# Mutating a nanobody against a Marinomonas sulfur transferase

Target, a TIGR01244 family sulfur transferase from Marinomonas: MLRKIITDNYSVSEQISLDDVDTLAKSGVTLIICNRPDGEEEGQLPFADIAAYAKEKDIRAEHIPFVGGQMAESDVEAFKAAIQNAKNIHAYCRTGNRSGQIWQAAQ

Starting nanobody binder, numbered sequentially along the chain: QVQLQESGGGLVQPGGSLRLSCAASGDKIKIKLGGWYRQSPGKQRELVATIARRGSLPHVYSVKGRFTISRENAKNAWYLQMNSLKPEDTGVYYCHAVISKNSASWGQGTQVTVSS

The predicted pose of the binder on its target:
């Protein structure tokens, strides 16, 4: 996982694995947000698998998917709601770019 | 690289039971998460249940305690016990595995039909 720290409270990366969920848990992440639609790539790990595994680590998981270049105001509002009162948040998509963009849009 | 085979689907009356089986084959497989998804006609696949490797943590979603998942590590197999079946449980049931190398594998699906 190529984790990029955006703030003390927010980091982004490319598509994560279950091993990456373990790493995020050890670093104190309490919320994972996926900005990637399911089925973008053959063999892609579905969000539901990440969420199920995150739940075993007491990490909340939210799916706020959008296609690159097609971020809607409703996506930003869902993201704002998801990060409210959350600490140590990690978001991912295919490359991390969408997850960085939605963070900026929510500030 | 991992082959998944479902079995145990079929036609059953409302209130009946079925037990789905998933068997994984392949050398040196380490299944980190096993599970079941289902797809009702005209809908997207939804997660039904998961069980971790040596899984002390079975989870069942969206079926109000009617389904139970279990695992037999010696056979690389896991099972979905479906009780009190309802017409809305009708769909294709896919076994699903996440292996330690970050890939997801799917079975071909087994039809479950709940109809009077």
């Amino acid at each position: 996982m190529l984790r990029k720290i955006i703030t003390d409270n927010y980091s982004v990366s490319e598509q994560i694995s279950l091993d990456d969920v373990d790493t995020l848990a050890k670093s104190g992440v309490t919320l994972i947000i996926c900005n990637r639609p399911d089925g973008e790539e053959e063999g892609q790990l579905p969000f539901a698998d990440i969420a199920a595994y995150a739940k075993e680590k007491d990490i909340r998981a939210e799916h706020i998917p959008f296609v690159g270049g097609q971020m809607a105001e409703s996506d930003v509002e869902a993201f704002k709601a998801a990060i409210q009162n959350a600490k140590n948040i990690h978001a991912y998509c295919r490359t991390g770019n969408r997850s960085g963009q939605i963070w900026q849009a929510a500030q | 690289q991992v082959q998944l085979q479902e079995s145990g689907g079929g036609l059953v009356q409302p209130g009946g039971s079925l037990r789905l089986s998933c068997a994984a084959s392949g050398d040196k497989i380490k299944i980190k998460l096993g599970g079941w998804y289902r797809q009702s006609p005209g809908k997207q696949r939804e997660l039904v249940a998961t069980i971790a490797r040596r899984g002390s943590l079975p989870h069942v979603y969206s079926v109000k305690g009617r389904f139970t998942i279990s695992r037999e590590n010696a056979k690389n197999a896991w099972y979905l016990q479906m009780n009190s079946l309802k017409p809305e449980d009708t769909g294709v049931y896919y076994c699903h595995a996440v292996i330690s190398k970050n890939s997801a594998s799917w079975g071909q699906g087994t039809q479950v039909t709940v109809s009077s």

The structures here are computed models, so read every effect on binding as a prediction rather than a measurement.

## Trial 1: Leu57Pro

The baseline, the best design so far, is the starting nanobody. Its placement on the target is uncertain, so its CDR2 residue Leu57 has no known partners. How does predicted binding shift, if at all, with Leu57Pro?

It hardly shifts, and the baseline stays. The placement remains uncertain with proline, leaving no contacts to interpret.

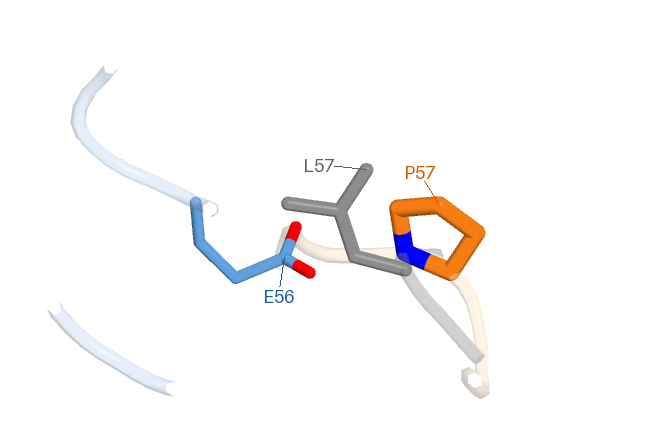
Leu57Pro near target Glu56, with the old side chain gray, the new one orange and target residues blue. These views use one predicted model apiece and draw its polar contacts as dashes; the text counts only contacts that most of the models share.

## Trial 2: Lys32Tyr

Binder Lys32, in CDR1, likewise has no contacts that can be trusted. Is the Lys32Tyr variant predicted to bind less well than the baseline?

Yes, weaker binding is predicted, and lysine stays. The mutation trades a positive charge for an aromatic ring, but without a reliable model the cause is unclear.

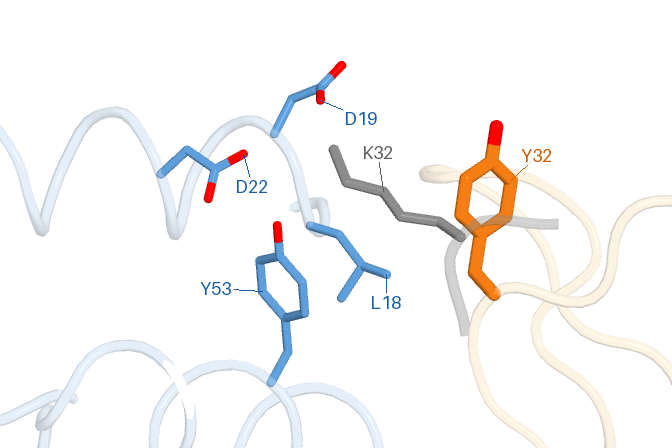
Lys32Tyr with target Leu18, Asp19, Asp22 and Tyr53.

## Trial 3: Val98Thr

The partners of binder Val98, in CDR3, are also undefined. What is the expected outcome of Val98Thr?

Binding is predicted to be impaired, so valine remains. Threonine has a similar shape but replaces a methyl with a hydroxyl. The position may prefer a nonpolar group, though the model is still too uncertain to show it.

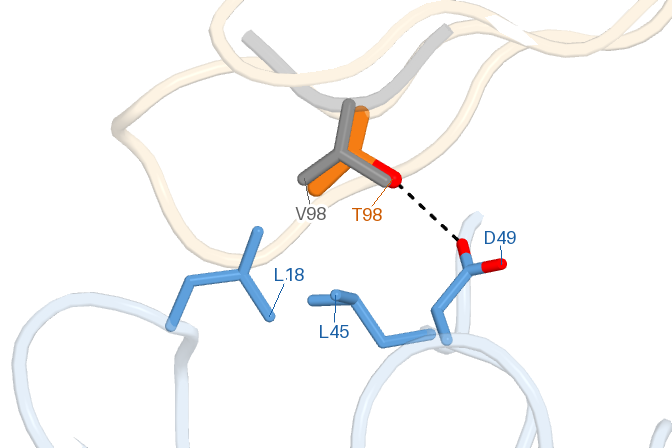
Val98Thr with target Leu18, Leu45 and Asp49.

## Trial 4: Ala52Met

Binder Ala52 sits in CDR2, with no dependable contacts. Which way, if either, does Ala52Met move predicted binding?

It moves upward, and this design becomes the baseline. The nanobody now takes a credible position, with Met52 against target Tyr53. The long, flexible, nonpolar side chain probably reaches an aromatic surface that alanine cannot.

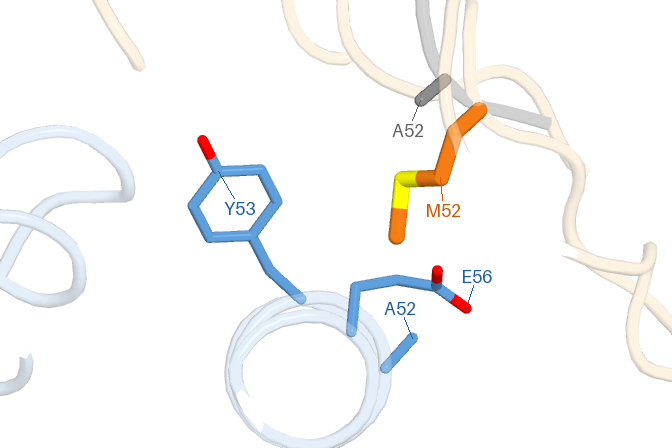
Ala52Met with target Ala52, Tyr53 and Glu56.

## Trial 5: Gly55Lys

Binder Gly55, also in CDR2, makes no lasting contact with the target. Is Gly55Lys expected to weaken binding?

No, better binding is expected, and the mutation is carried forward. The new lysine forms a salt bridge with target Glu56. The binder also resettles: its Tyr37 meets target Ala48, while its His59 leaves target Lys55 and Glu56. The gain may reflect both the charge pairing and this rearrangement.

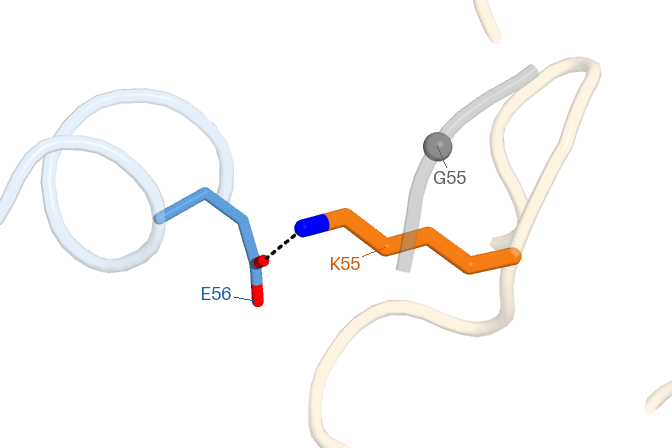
Gly55Lys with target Glu56, the old binder superimposed on the new pose.

## Trial 6: Asn102Arg

In CDR3, binder Asn102 rests against target Ser17. How is Asn102Arg expected to compare with the baseline?

Predicted binding is poorer, and asparagine stays. Arginine keeps the Ser17 contact and adds a salt bridge to target Glu14, so the contacts do not explain the loss. An added salt bridge does not guarantee a better design.

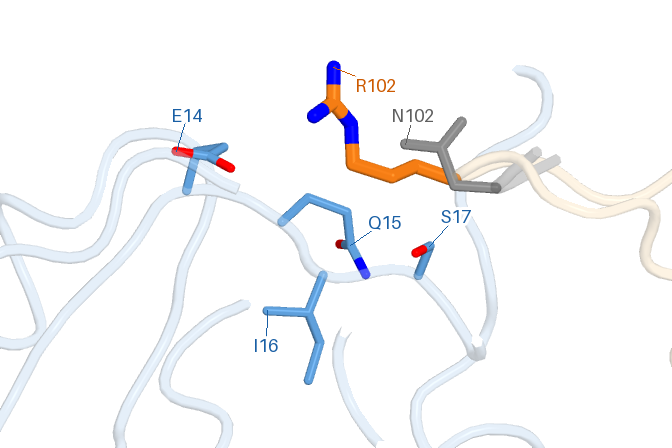
Asn102Arg with target Glu14, Gln15, Ile16 and Ser17.

## Trial 7: Val98Pro

Binder Val98 now lies against target Leu18 and Leu45. Does Val98Pro shift predicted binding?

It shifts upward, giving a new baseline. Proline keeps both leucines and also touches target Asp49. Elsewhere, binder Lys32 gains a salt bridge to target Asp22 and contact with Tyr53, and binder Lys101 pairs with target Glu14, while binder Asn102 leaves Ser17.

Unlike threonine, proline offers the leucines a wholly nonpolar side chain. Its ring also restricts the backbone and may hold CDR3 in a favorable shape.

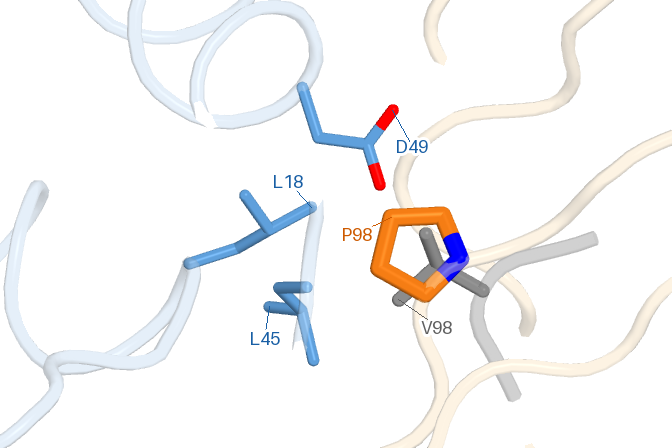
Val98Pro with target Leu18, Leu45 and Asp49.

## Trial 8: Lys101Leu

Binder Lys101, in CDR3, forms salt bridges with target Glu14 and Asp20. Is weaker binding expected from Lys101Leu?

Yes, much weaker binding is expected, and lysine is retained. Leucine finds no stable partner, and the backbone hydrogen bond between binder Ser103 and target Gly43 disappears, although binder Asn102 picks up target Gln15. The lysine's charge probably anchors the loop at this acidic patch, which leucine cannot do.

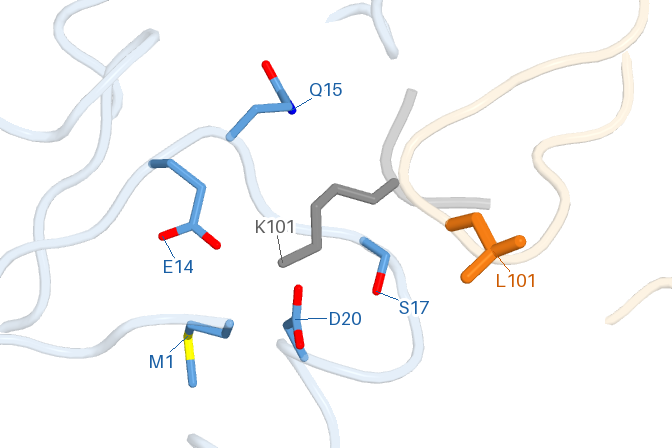
Lys101Leu with target Met1, Glu14, Gln15, Ser17 and Asp20.

## Trial 9: Lys32Arg

Binder Lys32 lies along target Leu18 and Tyr53 and forms salt bridges with Asp19 and Asp22. What outcome is expected from Lys32Arg?

Binding is predicted to suffer, so the baseline stands. Arginine keeps the salt bridges and Leu18, but meets Tyr53 through a hydrogen bond instead of packing. Binder Lys101 gains target Ser17, while binder Leu33 loses Leu18 and the Ser103 backbone bond to target Gly43 breaks. Charge alone seems insufficient: the broader tip of arginine may disturb the surrounding fit.

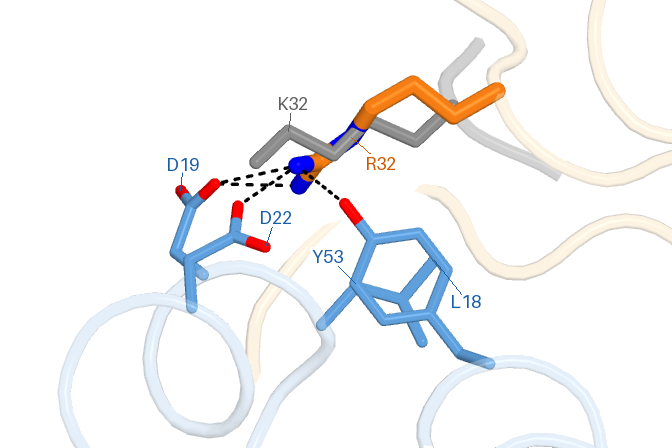
Lys32Arg with target Leu18, Asp19, Asp22 and Tyr53.

## Trial 10: Ala104Val

Binder Ala104, in CDR3, makes a backbone hydrogen bond with target Gly43. How, if at all, does predicted binding change with Ala104Val?

It improves, and valine joins the baseline. In place of that bond, Val104 nestles against target Gly43 and Leu45, while binder Trp106 loses target Pro46. A modestly larger nonpolar group appears to cover this target loop well enough to outweigh those losses.

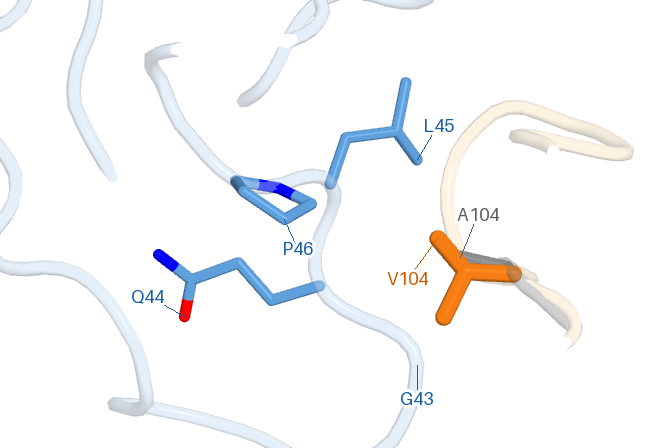
Ala104Val with target Gly43, Gln44, Leu45 and Pro46.

## Trial 11: Leu57Ser

In the current baseline, binder Leu57 has no persistent target contact. Is the Leu57Ser variant predicted to bind less well?

No, comparable binding is predicted, and the baseline is unchanged. Serine does not engage the target either. Together with the proline result, this suggests that the side chain here contributes little.

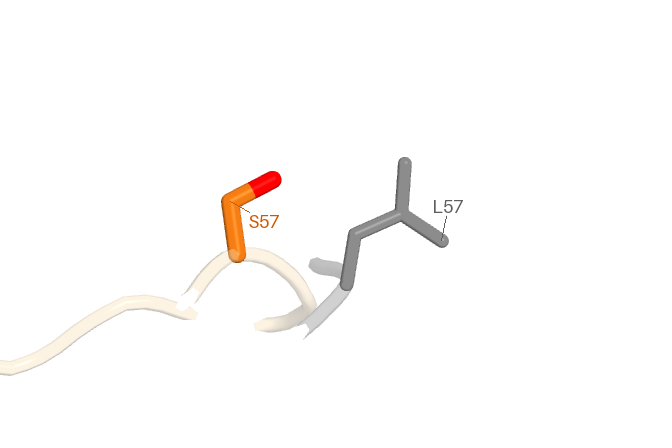
Leu57Ser, with the old binder superimposed on the new pose and no target residue close enough to draw.

## Trial 12: Asn102Arg

Binder Asn102 now only grazes target Gln15, Glu42, Gly43 and Leu45. What is the expected effect of Asn102Arg in this setting?

Binding is again predicted to be impaired, and asparagine stays. Arginine merely brushes Gly43. Since it fares worse both with and without a salt bridge, this part of the loop may suit a smaller or uncharged residue.

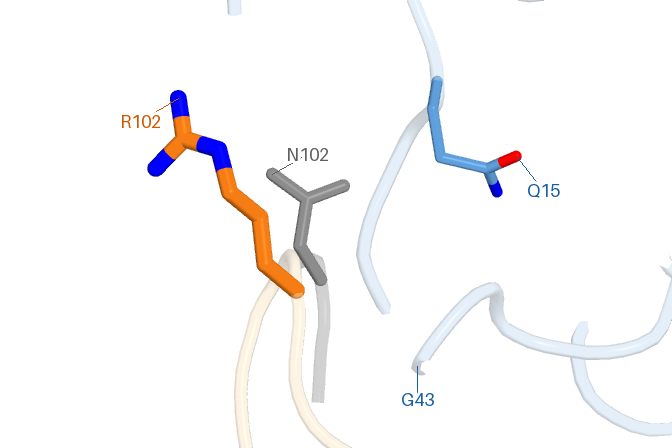
Asn102Arg with target Gln15 and Gly43.

## Trial 13: Met52Phe

Binder Met52 leans on Tyr53 and Glu56 of a target helix. Where does Met52Phe take predicted binding?

It falls sharply, so methionine is kept. Phenylalanine retains both contacts and adds target Ala52. Binder Lys55 also regains its salt bridge to Glu56, which had lapsed in the baseline. These contacts do not account for the drop, though a rigid ring may fit the helix less comfortably than flexible methionine.

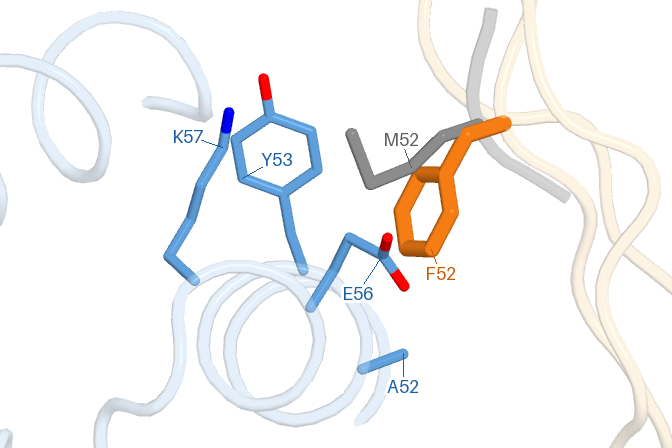
Met52Phe with target Ala52, Tyr53, Glu56 and Lys57.

## Trial 14: Ser56Pro

Binder Ser56, in CDR2, has no regular partner on the target. Is a loss of binding predicted with Ser56Pro?

Yes, weaker binding is predicted, and serine remains. Proline finds no partner either, but binder His59 meets target Lys55 and binder Leu33 loses target Tyr53. Constraining the backbone here may shift how the nanobody sits.

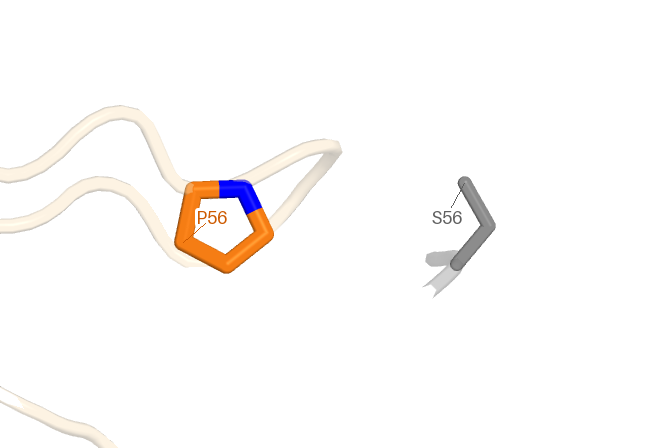
Ser56Pro, with the old binder superimposed on the new pose and no target residue within drawing range.

## Trial 15: Arg53Lys

Binder Arg53, another CDR2 residue, makes no sustained target contact. How is Arg53Lys expected to fare against the baseline?

Predicted binding is reduced, so arginine stays. Lysine preserves the charge and is similarly unengaged, yet binder Leu33 again loses target Tyr53. Arginine may support the neighboring loops indirectly, but the contacts do not show how.

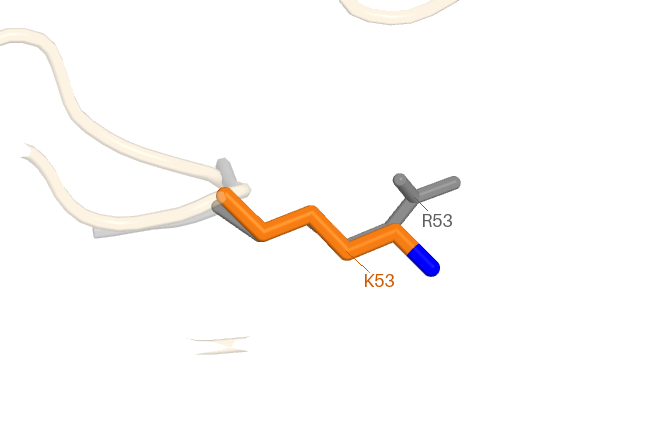
Arg53Lys, with no target residue near enough to show.

## Trial 16: Val104Leu

Binder Val104 sits against target Gly43 and Leu45. How does predicted binding respond to Val104Leu?

It drops steeply, and valine is retained. Leucine keeps both contacts and adds target Gln44, but binder His96 loses target Pro46, and binder Ser103 loses its backbone bond to Gly43. The site seems to have a preferred size: alanine underfills it, while leucine pushes CDR3 out of place.

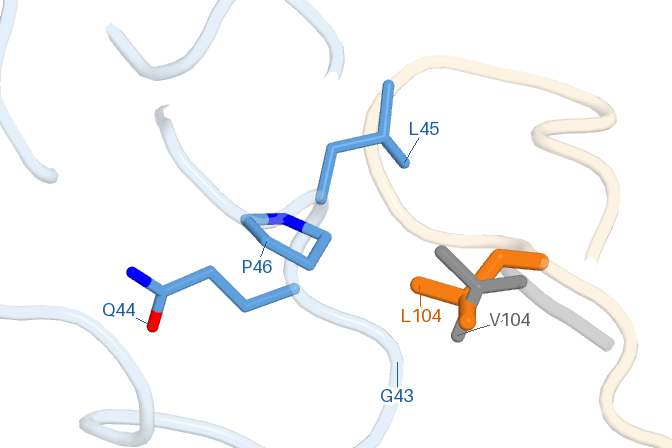
Val104Leu with target Gly43, Gln44, Leu45 and Pro46.

## Trial 17: Lys32Leu

Binder Lys32 still touches target Leu18 and Tyr53 and pairs with Asp19 and Asp22. Is the Lys32Leu variant expected to bind less well than the baseline?

Yes, poorer binding is expected, and lysine stays. Leucine holds only Leu18, giving up Tyr53 and the salt bridges. With tyrosine and arginine also predicted to be worse, the position seems to need both a slender hydrocarbon stem and a positive tip.

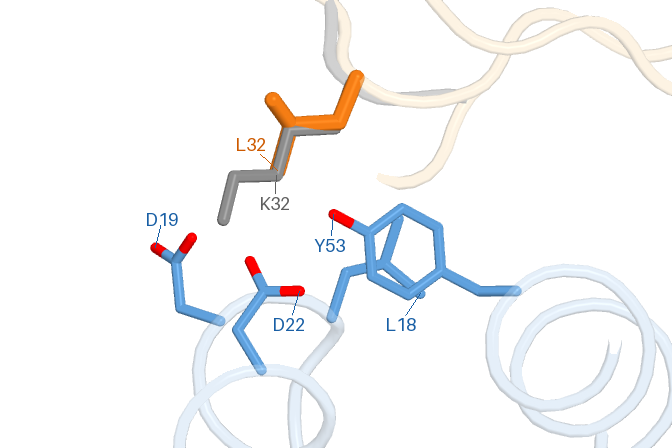
Lys32Leu with target Leu18, Asp19, Asp22 and Tyr53.

## Trial 18: His96Thr

Binder His96, in CDR3, rests against target Pro46 and Asp49 and hydrogen bonds to the latter. What is the expected outcome of His96Thr?

Binding is predicted to be much impaired, so histidine is kept. Threonine holds neither partner. Binder Tyr37 settles against Asp49, but binder Lys101 loses its salt bridge to target Asp20, and Val104 leaves target Gly43. Threonine is probably too short to replace a ring that both packs and hydrogen bonds, loosening the rest of CDR3.

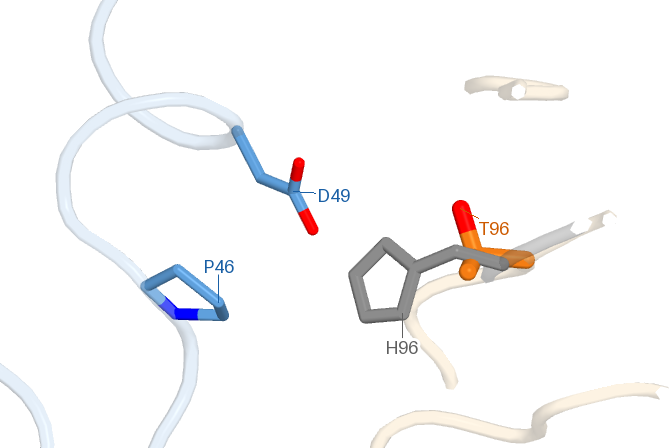
His96Thr with target Pro46 and Asp49.

## The resulting design

The best design carries Ala52Met, Gly55Lys, Val98Pro and Ala104Val. It is predicted to bind far better than the start, and its interface is modeled with confidence.

Its sequence: QVQLQESGGGLVQPGGSLRLSCAASGDKIKIKLGGWYRQSPGKQRELVATIMRRKSLPHVYSVKGRFTISRENAKNAWYLQMNSLKPEDTGVYYCHAPISKNSVSWGQGTQVTVSS

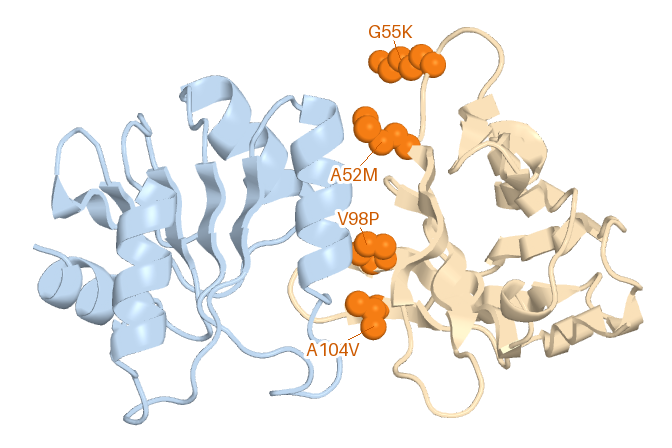
The final complex, with the target pale blue, the binder pale orange and the side chains that differ from the start as orange spheres.

## What this target wants from a binder

The predictions favor positive charges placed at the target's acidic patches. Binder Lys32 pairs with Asp19 and Asp22, Lys101 with Glu14 and Asp20, and Arg54 with Glu56. Binder Lys55 helped when introduced, but its salt bridge is absent from the final model.

Between these patches, the models favor nonpolar side chains of well-matched size. Binder Leu33 and Pro98 share target Leu18 and Asp49, Pro98 and Val104 cover Leu45, and Leu33 and flexible Met52 meet Tyr53. Binder Leu47 and Thr50 lie against target Ala48 and Ala52, respectively.

Hydrogen bonds complete the modeled interface, from binder His96 and Tyr37 to target Asp49, and between the backbones of binder Ser103 and target Gly43.

The predictions argue against replacing binder Lys32, Lys101 or His96, and against Phe52, Leu104, Arg102 or a polar Thr98. Binder position 57 appears tolerant, but Ser56 and Arg53 are best left alone even though they lack lasting target contacts.